A nanobody against the phosphocarrier protein HPr

The surface this nanobody covers on HPr, a phosphocarrier protein from Actinomycetes, combines exposed hydrophobic side chains on helices with polar and charged residues on and around them. Every structure here is a prediction, and every binding outcome is inferred from those structures without measurement.

The target sequence is: MAERKVSVTSEVGLHARPAATFVQTAAKAPFDVTVAKAGGQPVNAKSILSVLALDVRQGESIVIRADGDGAEELLDQLAQIASAS

The starting nanobody is: QVQLVESGGGSVQAGGSLRLSCAASGRTSDTFLYAWFRQAPGKERENVAVIIVDDDEPYYAESVKGRFTISRDNAKNTVYLQMNSLKPEDTAVYYCAADDDGRGRGLSPKRADYWGQGTQVTVSS

The predicted pose of the binder on its target:
Amino acid sequence: MAERKVSVTSEVGLHARPAATFVQTAAKAPFDVTVAKAGGQPVNAKSILSVLALDVRQGESIVIRADGDGAEELLDQLAQIASAS
Amino acid sequence: QVQLVESGGGSVQAGGSLRLSCAASGRTSDTFLYAWFRQAPGKERENVAVIIVDDDEPYYAESVKGRFTISRDNAKNTVYLQMNSLKPEDTAVYYCAADDDGRGRGLSPKRADYWGQGTQVTVSS
């Protein structure tokens, strides 16, 4: 199992276009991908409804988890999306 | 600013269908996504479907997946929710919501850039 803790630096947080790109990227994976706000319950990263409901604001941290071939590469991509400004 | 007006609500028997419309007007060019929410009596408002303007990609809550279809007619600035195989637990006020690109504050049960007034859907057994 791979895990990545990311500080969300996007001006809009994990909302709007960054959230859509995040979900679209996660949806390509053939394995489960989860995301949680720090200290919170994980949700399905392939569901924009769940990701938006986390209500992640700029400056907050998230934890992304995946297990499968290519999970580390996926987490690198998702971390870049969440930390892009 | 964007105005959203829902229509198409009403009463139907279980197993029936309804199609809700959400007419968007005003400065809609920045709108990035549209969503449908619903609020049943005594419950919190919940997100049932989202459509992303870029690719018209739809997303659904598990409770409605396979029964509801969200779609959009860009020429009319109108978002639809086709509700099939309706159940009494689908009874709620349905709200249309939208977020703008670059200005989105978040789309959640309590937050969207724009909200409609709501339309009542009642499903009787």
């Amino acid at each position: 199992m791979a895990e990545r803790k990311v500080s969300v630096t996007s001006e809009v947080g994990l909302h709007a276009r960054p959230a859509a790109t995040f979900v679209q990227t996660a949806a390509k994976a053939p394995f489960d991908v989860t995301v949680a706000k720090a200290g919170g319950q994980p949700v399905n990263a392939k569901s924009i409804l769940s990701v938006l409901a986390l209500d992640v604001r700029q400056g907050e941290s998230i934890v992304i988890r995946a297990d499968g071939d290519g999970a580390e590469e996926l987490l690198d991509q998702l971390a870049q999306i969440a930390s892009a400004s | 600013q964007v105005q959203l007006v829902e229509s198409g609500g009403g009463s139907v028997q279980a197993g029936g269908s309804l199609r809700l419309s959400c007419a968007a007007s005003g400065r809609t060019s920045d709108t990035f996504l549209y969503a449908w929410f619903r609020q049943a009596p005594g419950k919190e408002r919940e997100n049932v479907a989202v459509i992303i303007v870029d690719d018209d990609e739809p997303y659904y809550a598990e409770s409605v997946k396979g029964r509801f279809t969200i779609s959009r007619d860009n020429a009319k600035n109108t978002v639809y929710l086709q509700m099939n195989s309706l159940k009494p637990e689908d009874t709620a006020v349905y709200y249309c919501a939208a977020d703008d690109d670059g200005r989105g504050r978040g789309l959640s049960p309590k937050r969207a850039d724009y909200w409609g007034q709501g339309t009542q859907v009642t499903v009787s057994s």

Numbering runs sequentially along each chain and follows no antibody scheme. Initially, the binder's F32 in CDR1 lies against target A16, R17 and A20, while its N47, V50 and Y59 gather around target I48 and L49. Binder D54 and D101 form salt bridges with target R17, and binder R111 forms one with target D55. Each variant is built from the best design so far, the incumbent, and compared with it. All swaps are in the binder.

The first variant combines D55P in CDR2 with R105N and L107Q in CDR3. Binder D55 hydrogen-bonds to target Q24, R105 grazes target H15, and L107 rests on target L52. The predicted effect is weaker binding, and the starting design stays. No reliable pose emerges. Losing a hydrogen bond and making a hydrophobic contact polar could both hurt, but the swaps cannot be separated.

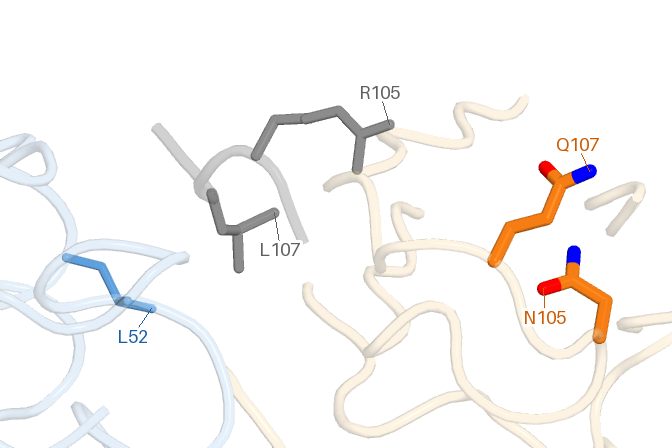
L107Q and R105N near target L52, with the variant overlaid on the earlier pose, old side chains gray, new ones orange and target residues blue. These views use one predicted model apiece and draw its polar contacts as dashes; the text counts only contacts that most of the models share.

Y59P replaces a CDR2 tyrosine that lies across target V23, I48 and L49. The swap is predicted to reduce affinity greatly and is discarded. The model cannot place this binder with confidence. Proline probably leaves the hydrophobic patch uncovered, and it may also distort the binder's strand.

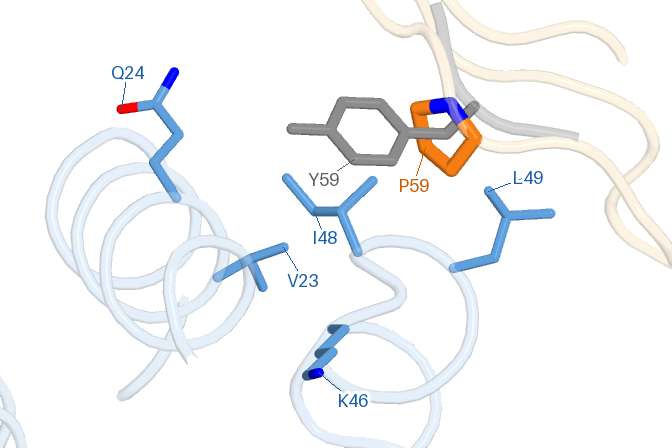
Y59P beside target V23, Q24, K46, I48 and L49, overlaid on the earlier pose.

G106R puts a long, charged side chain on a CDR3 glycine that brushes target H15. With it, the binder is expected to grip worse, so glycine stays. The pose is uncertain, but arginine may crowd the loop or be repelled by target R57.

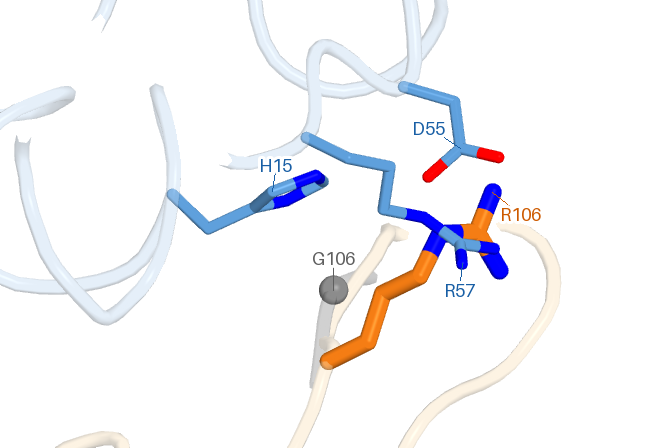
G106R with target H15, D55 and R57, overlaid on the earlier pose.

D54E lengthens the CDR2 acid paired with target R17, while L107I reshapes the CDR3 side chain on target L52. Their predicted effect is stronger binding, and this variant becomes the incumbent. Both contacts survive. Binder R111 now also leans on target R57, and binder Y59 loses target V23. Keeping each side chain's chemistry while adjusting its shape may improve the fit, though neither swap can take the credit alone.

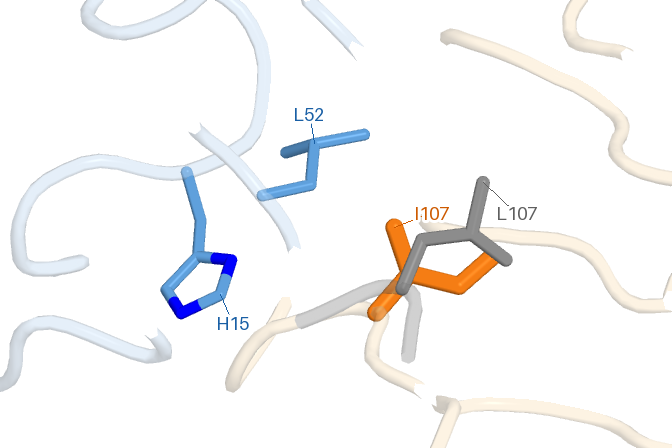
L107I beside target H15 and L52.

The next variant pairs G106A with P109H, both in CDR3. The glycine skims target H15, and the proline sits against target A53. In the modelled complex the pair reduces affinity, and it is dropped. A106 still skims H15, but H109 leaves A53 and only grazes target R57, against which binder R111 no longer packs. A compact ring may suit the small alanine better than histidine does, although G106A could share the blame.

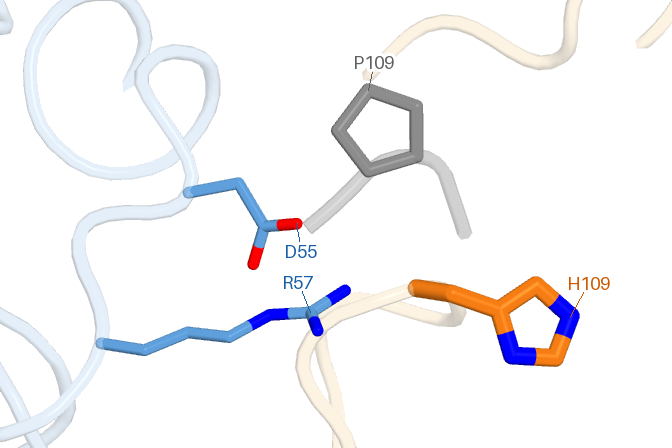
P109H near target D55 and R57, with the old binder overlaid on the new pose.

D55P is now tried alone, where the incumbent's aspartate makes only slight contact with target Q24. The binder is predicted to grip worse, and the aspartate remains. Proline keeps that slight contact, but binder E54 loses its salt bridge to target R17 and binder F32 loses target A20. A constrained backbone next to E54 plausibly displaces it, so a residue with little contact can still matter by positioning its neighbor.

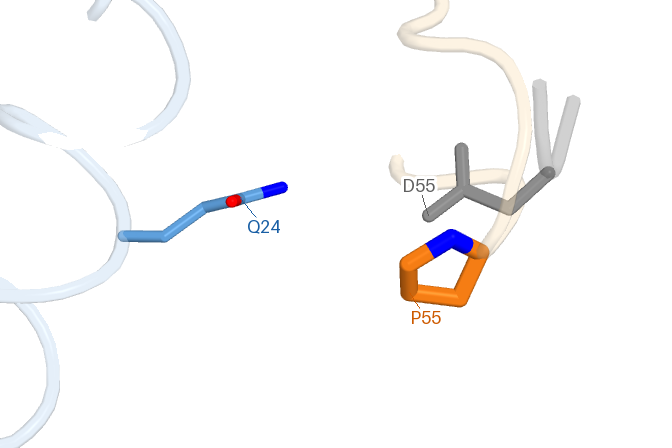
D55P beside target Q24.

I52V shortens a CDR2 residue at the edge of target I48. With it comes R111K, at the CDR3 arginine that pairs with target D55 and lies against the like-charged target R57. The computed effect is much weaker binding, and neither swap is kept. No dependable pose is found. Lysine preserves the charge but lacks the flat guanidinium group that can both engage a carboxylate and stack on another arginine. That may be the loss, though the valine could also contribute.

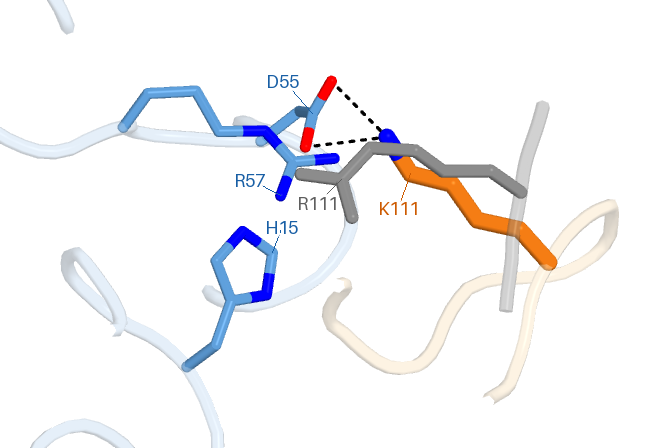
R111K with target H15, D55 and R57.

Another variant combines D56G in CDR2 with G102L and R105G in CDR3. Binder D56 has no lasting target contact, G102 grazes target V12, and R105 now grazes target R57. Together the swaps greatly enhance predicted affinity, and all three enter the incumbent. The contacts do not explain the gain: G56 and L102 touch nothing steadily, G105 only brushes target H15, and binder I107 stops packing on target L52. Relief of repulsion near R57, or greater loop freedom, is possible.

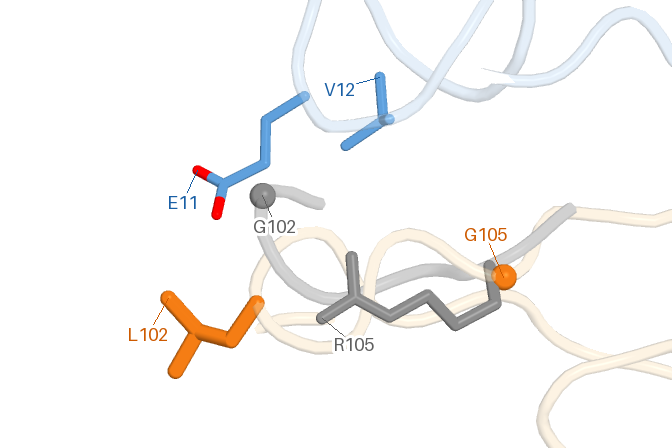
R105G and G102L with target E11 and V12.

G106R returns on this new background, where the glycine still lies lightly against target H15. The binder is expected to grip far worse, and the swap is rejected. Again the pose is unresolved. Since the neighboring R105 is gone, repulsion from that residue cannot be the whole explanation, and a need for glycine's small size or flexibility seems more likely.

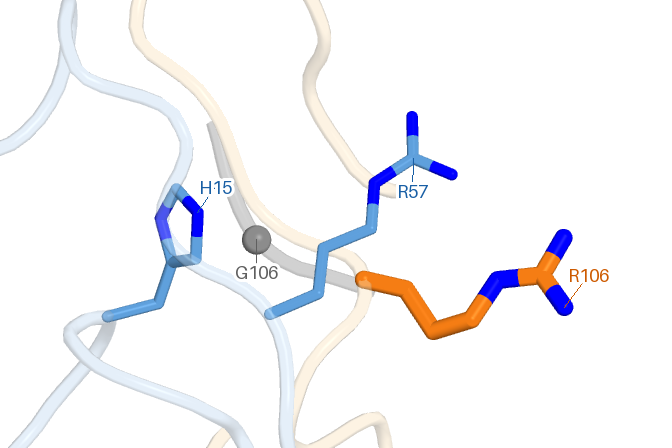
G106R near target H15 and R57, overlaid on the earlier pose.

D101G removes a CDR3 acid that originally paired with target R17 but now only skirts it, along with target V12 and A16. The expected effect is stronger binding, and the swap is carried forward. Glycine keeps the light contacts with V12 and A16 and no longer reaches R17. An acid without a firm partner may cost more to shed its water than it repays, and glycine may also ease the loop's fit.

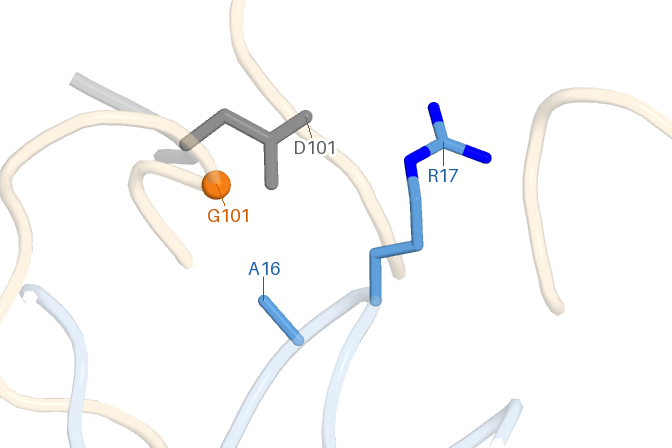
D101G beside target A16 and R17.

S108N and P109V alter adjacent CDR3 residues that rest on target D55 and A53, respectively. In the modelled complex they sharply reduce affinity, so the incumbent stands. The binder has no convincing placement. Asparagine may be too large here, and valine gives up proline's backbone constraint. Either could unsettle the segment leading to binder R111.

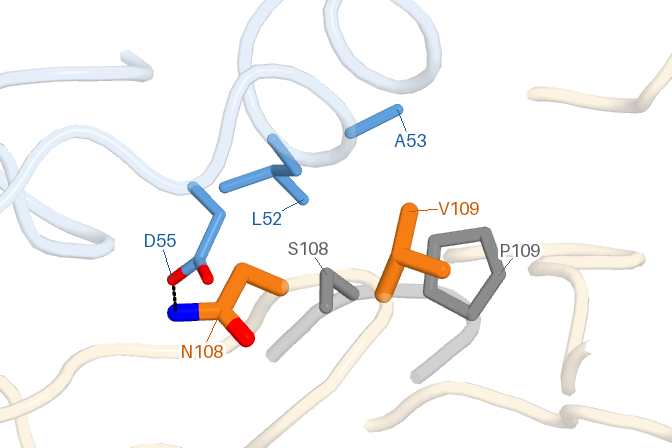
S108N and P109V with target L52, A53 and D55.

L102M is then paired with S108D. The leucine now brushes target E11 and V12, while the serine lies against target D55. With these swaps the binder is predicted to grip far worse, and both are set aside. No trustworthy pose results. Placing an acid against an acid is the more obvious suspect, but the pair alone cannot establish that.

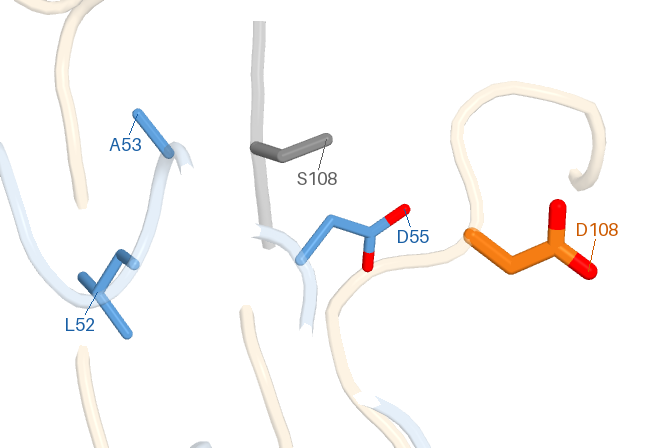
S108D near target L52, A53 and D55, overlaid on the earlier pose.

S108D by itself changes only the serine on target D55. Its predicted effect is much weaker binding, so serine stays. The pose is again uncertain, and the methionine is evidently not needed for a large loss. Charge repulsion is plausible, but the variant containing neutral asparagine also fared badly, so size may matter too.

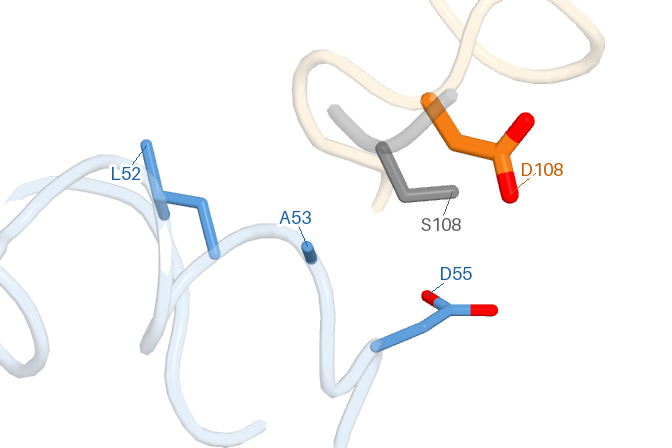
S108D with target L52, A53 and D55.

G101V adds a branched side chain where the glycine passes close to target V12 and A16. The swap is computed to reduce affinity greatly and is not kept. Valine makes the same light contacts, so these do not account for the drop. Because glycine outperforms both aspartate and valine, this position probably needs minimal bulk or a backbone shape that glycine adopts easily.

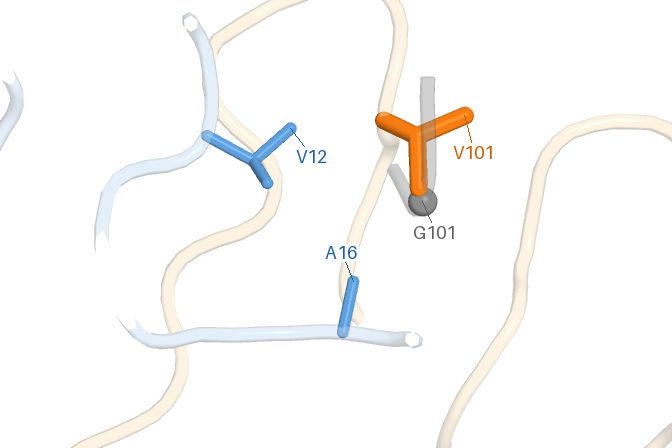
G101V beside target V12 and A16.

L102Y enlarges the residue bordering target E11 and V12, while I107L restores the original leucine at a position whose backbone now hydrogen-bonds to target H15. The binder is expected to grip far worse, and the incumbent is unchanged. No pose is well supported. Tyrosine may crowd the target's loop, or isoleucine's branching may help orient the hydrogen bond. Leucine at 107 was compatible with the starting pose, so it cannot simply be assumed to be the cause.

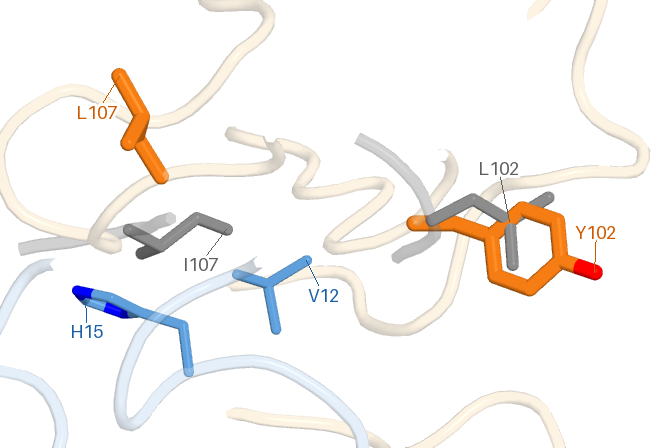
I107L and L102Y near target V12 and H15, overlaid on the earlier pose.

L33F in CDR1 joins D99Y and G106R in CDR3. The old residues lightly touch target L52, A16 and H15, respectively. The predicted effect is much weaker binding, and none is retained. The model finds no secure placement. All three add bulk, but G106R is already unfavorable alone, so little can be concluded about the two aromatic swaps.

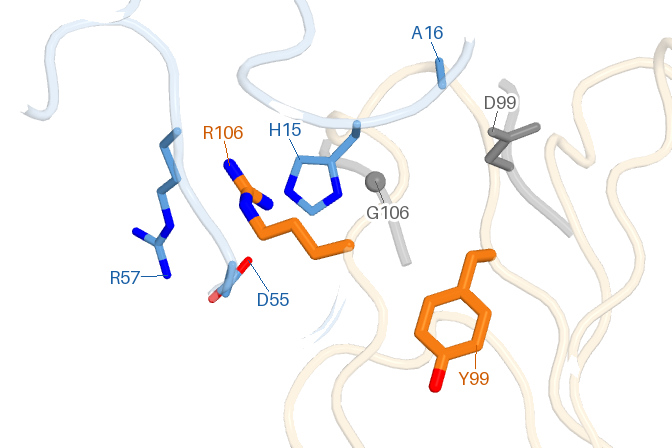
G106R and D99Y with target H15, A16, D55 and R57.

The best design overall carries D54E, D56G, D101G, G102L, R105G and L107I. It has a confidently modelled interface and is predicted to bind far better than the starting nanobody.

Its sequence is: QVQLVESGGGSVQAGGSLRLSCAASGRTSDTFLYAWFRQAPGKERENVAVIIVEDGEPYYAESVKGRFTISRDNAKNTVYLQMNSLKPEDTAVYYCAADDGLRGGGISPKRADYWGQGTQVTVSS

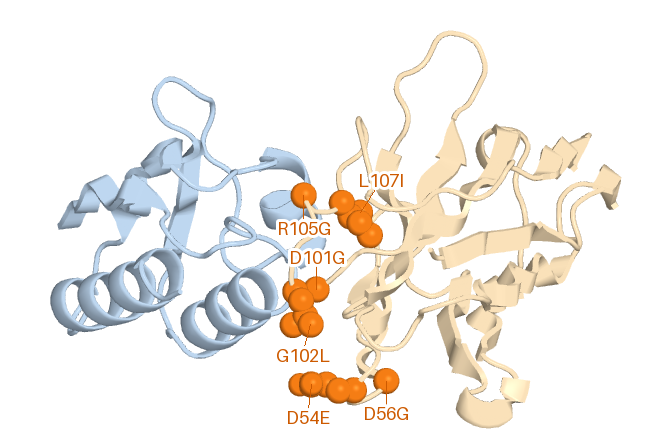
The final complex, with the target pale blue, the binder pale orange and the side chains that differ from the start as orange spheres.

On this target, the predictions favor hydrophobic cover for the helices, flanked by paired charges. Binder F32 supplies an aromatic ring over target A16, R17 and A20, binder Y59 covers target I48, and binder N47 and V50 meet target L49. Of these, only Y59 is varied, and only to proline. Target R17 is served by an acid at binder position 54, and target D55 by an arginine at 111, which also lies against target R57.

In CDR3, the predictions favor glycine at 101 and 106, a small neutral serine at 108 against target D55, and proline at 109 on target A53. Isoleucine at 107 offers its backbone to target H15, although its advantage, like those of E54, G56, L102 and G105, is seen only in combination. The predictions argue against proline at binder positions 55 and 59, added bulk at 101 and 106, and an acid at 108 facing the target's own aspartate.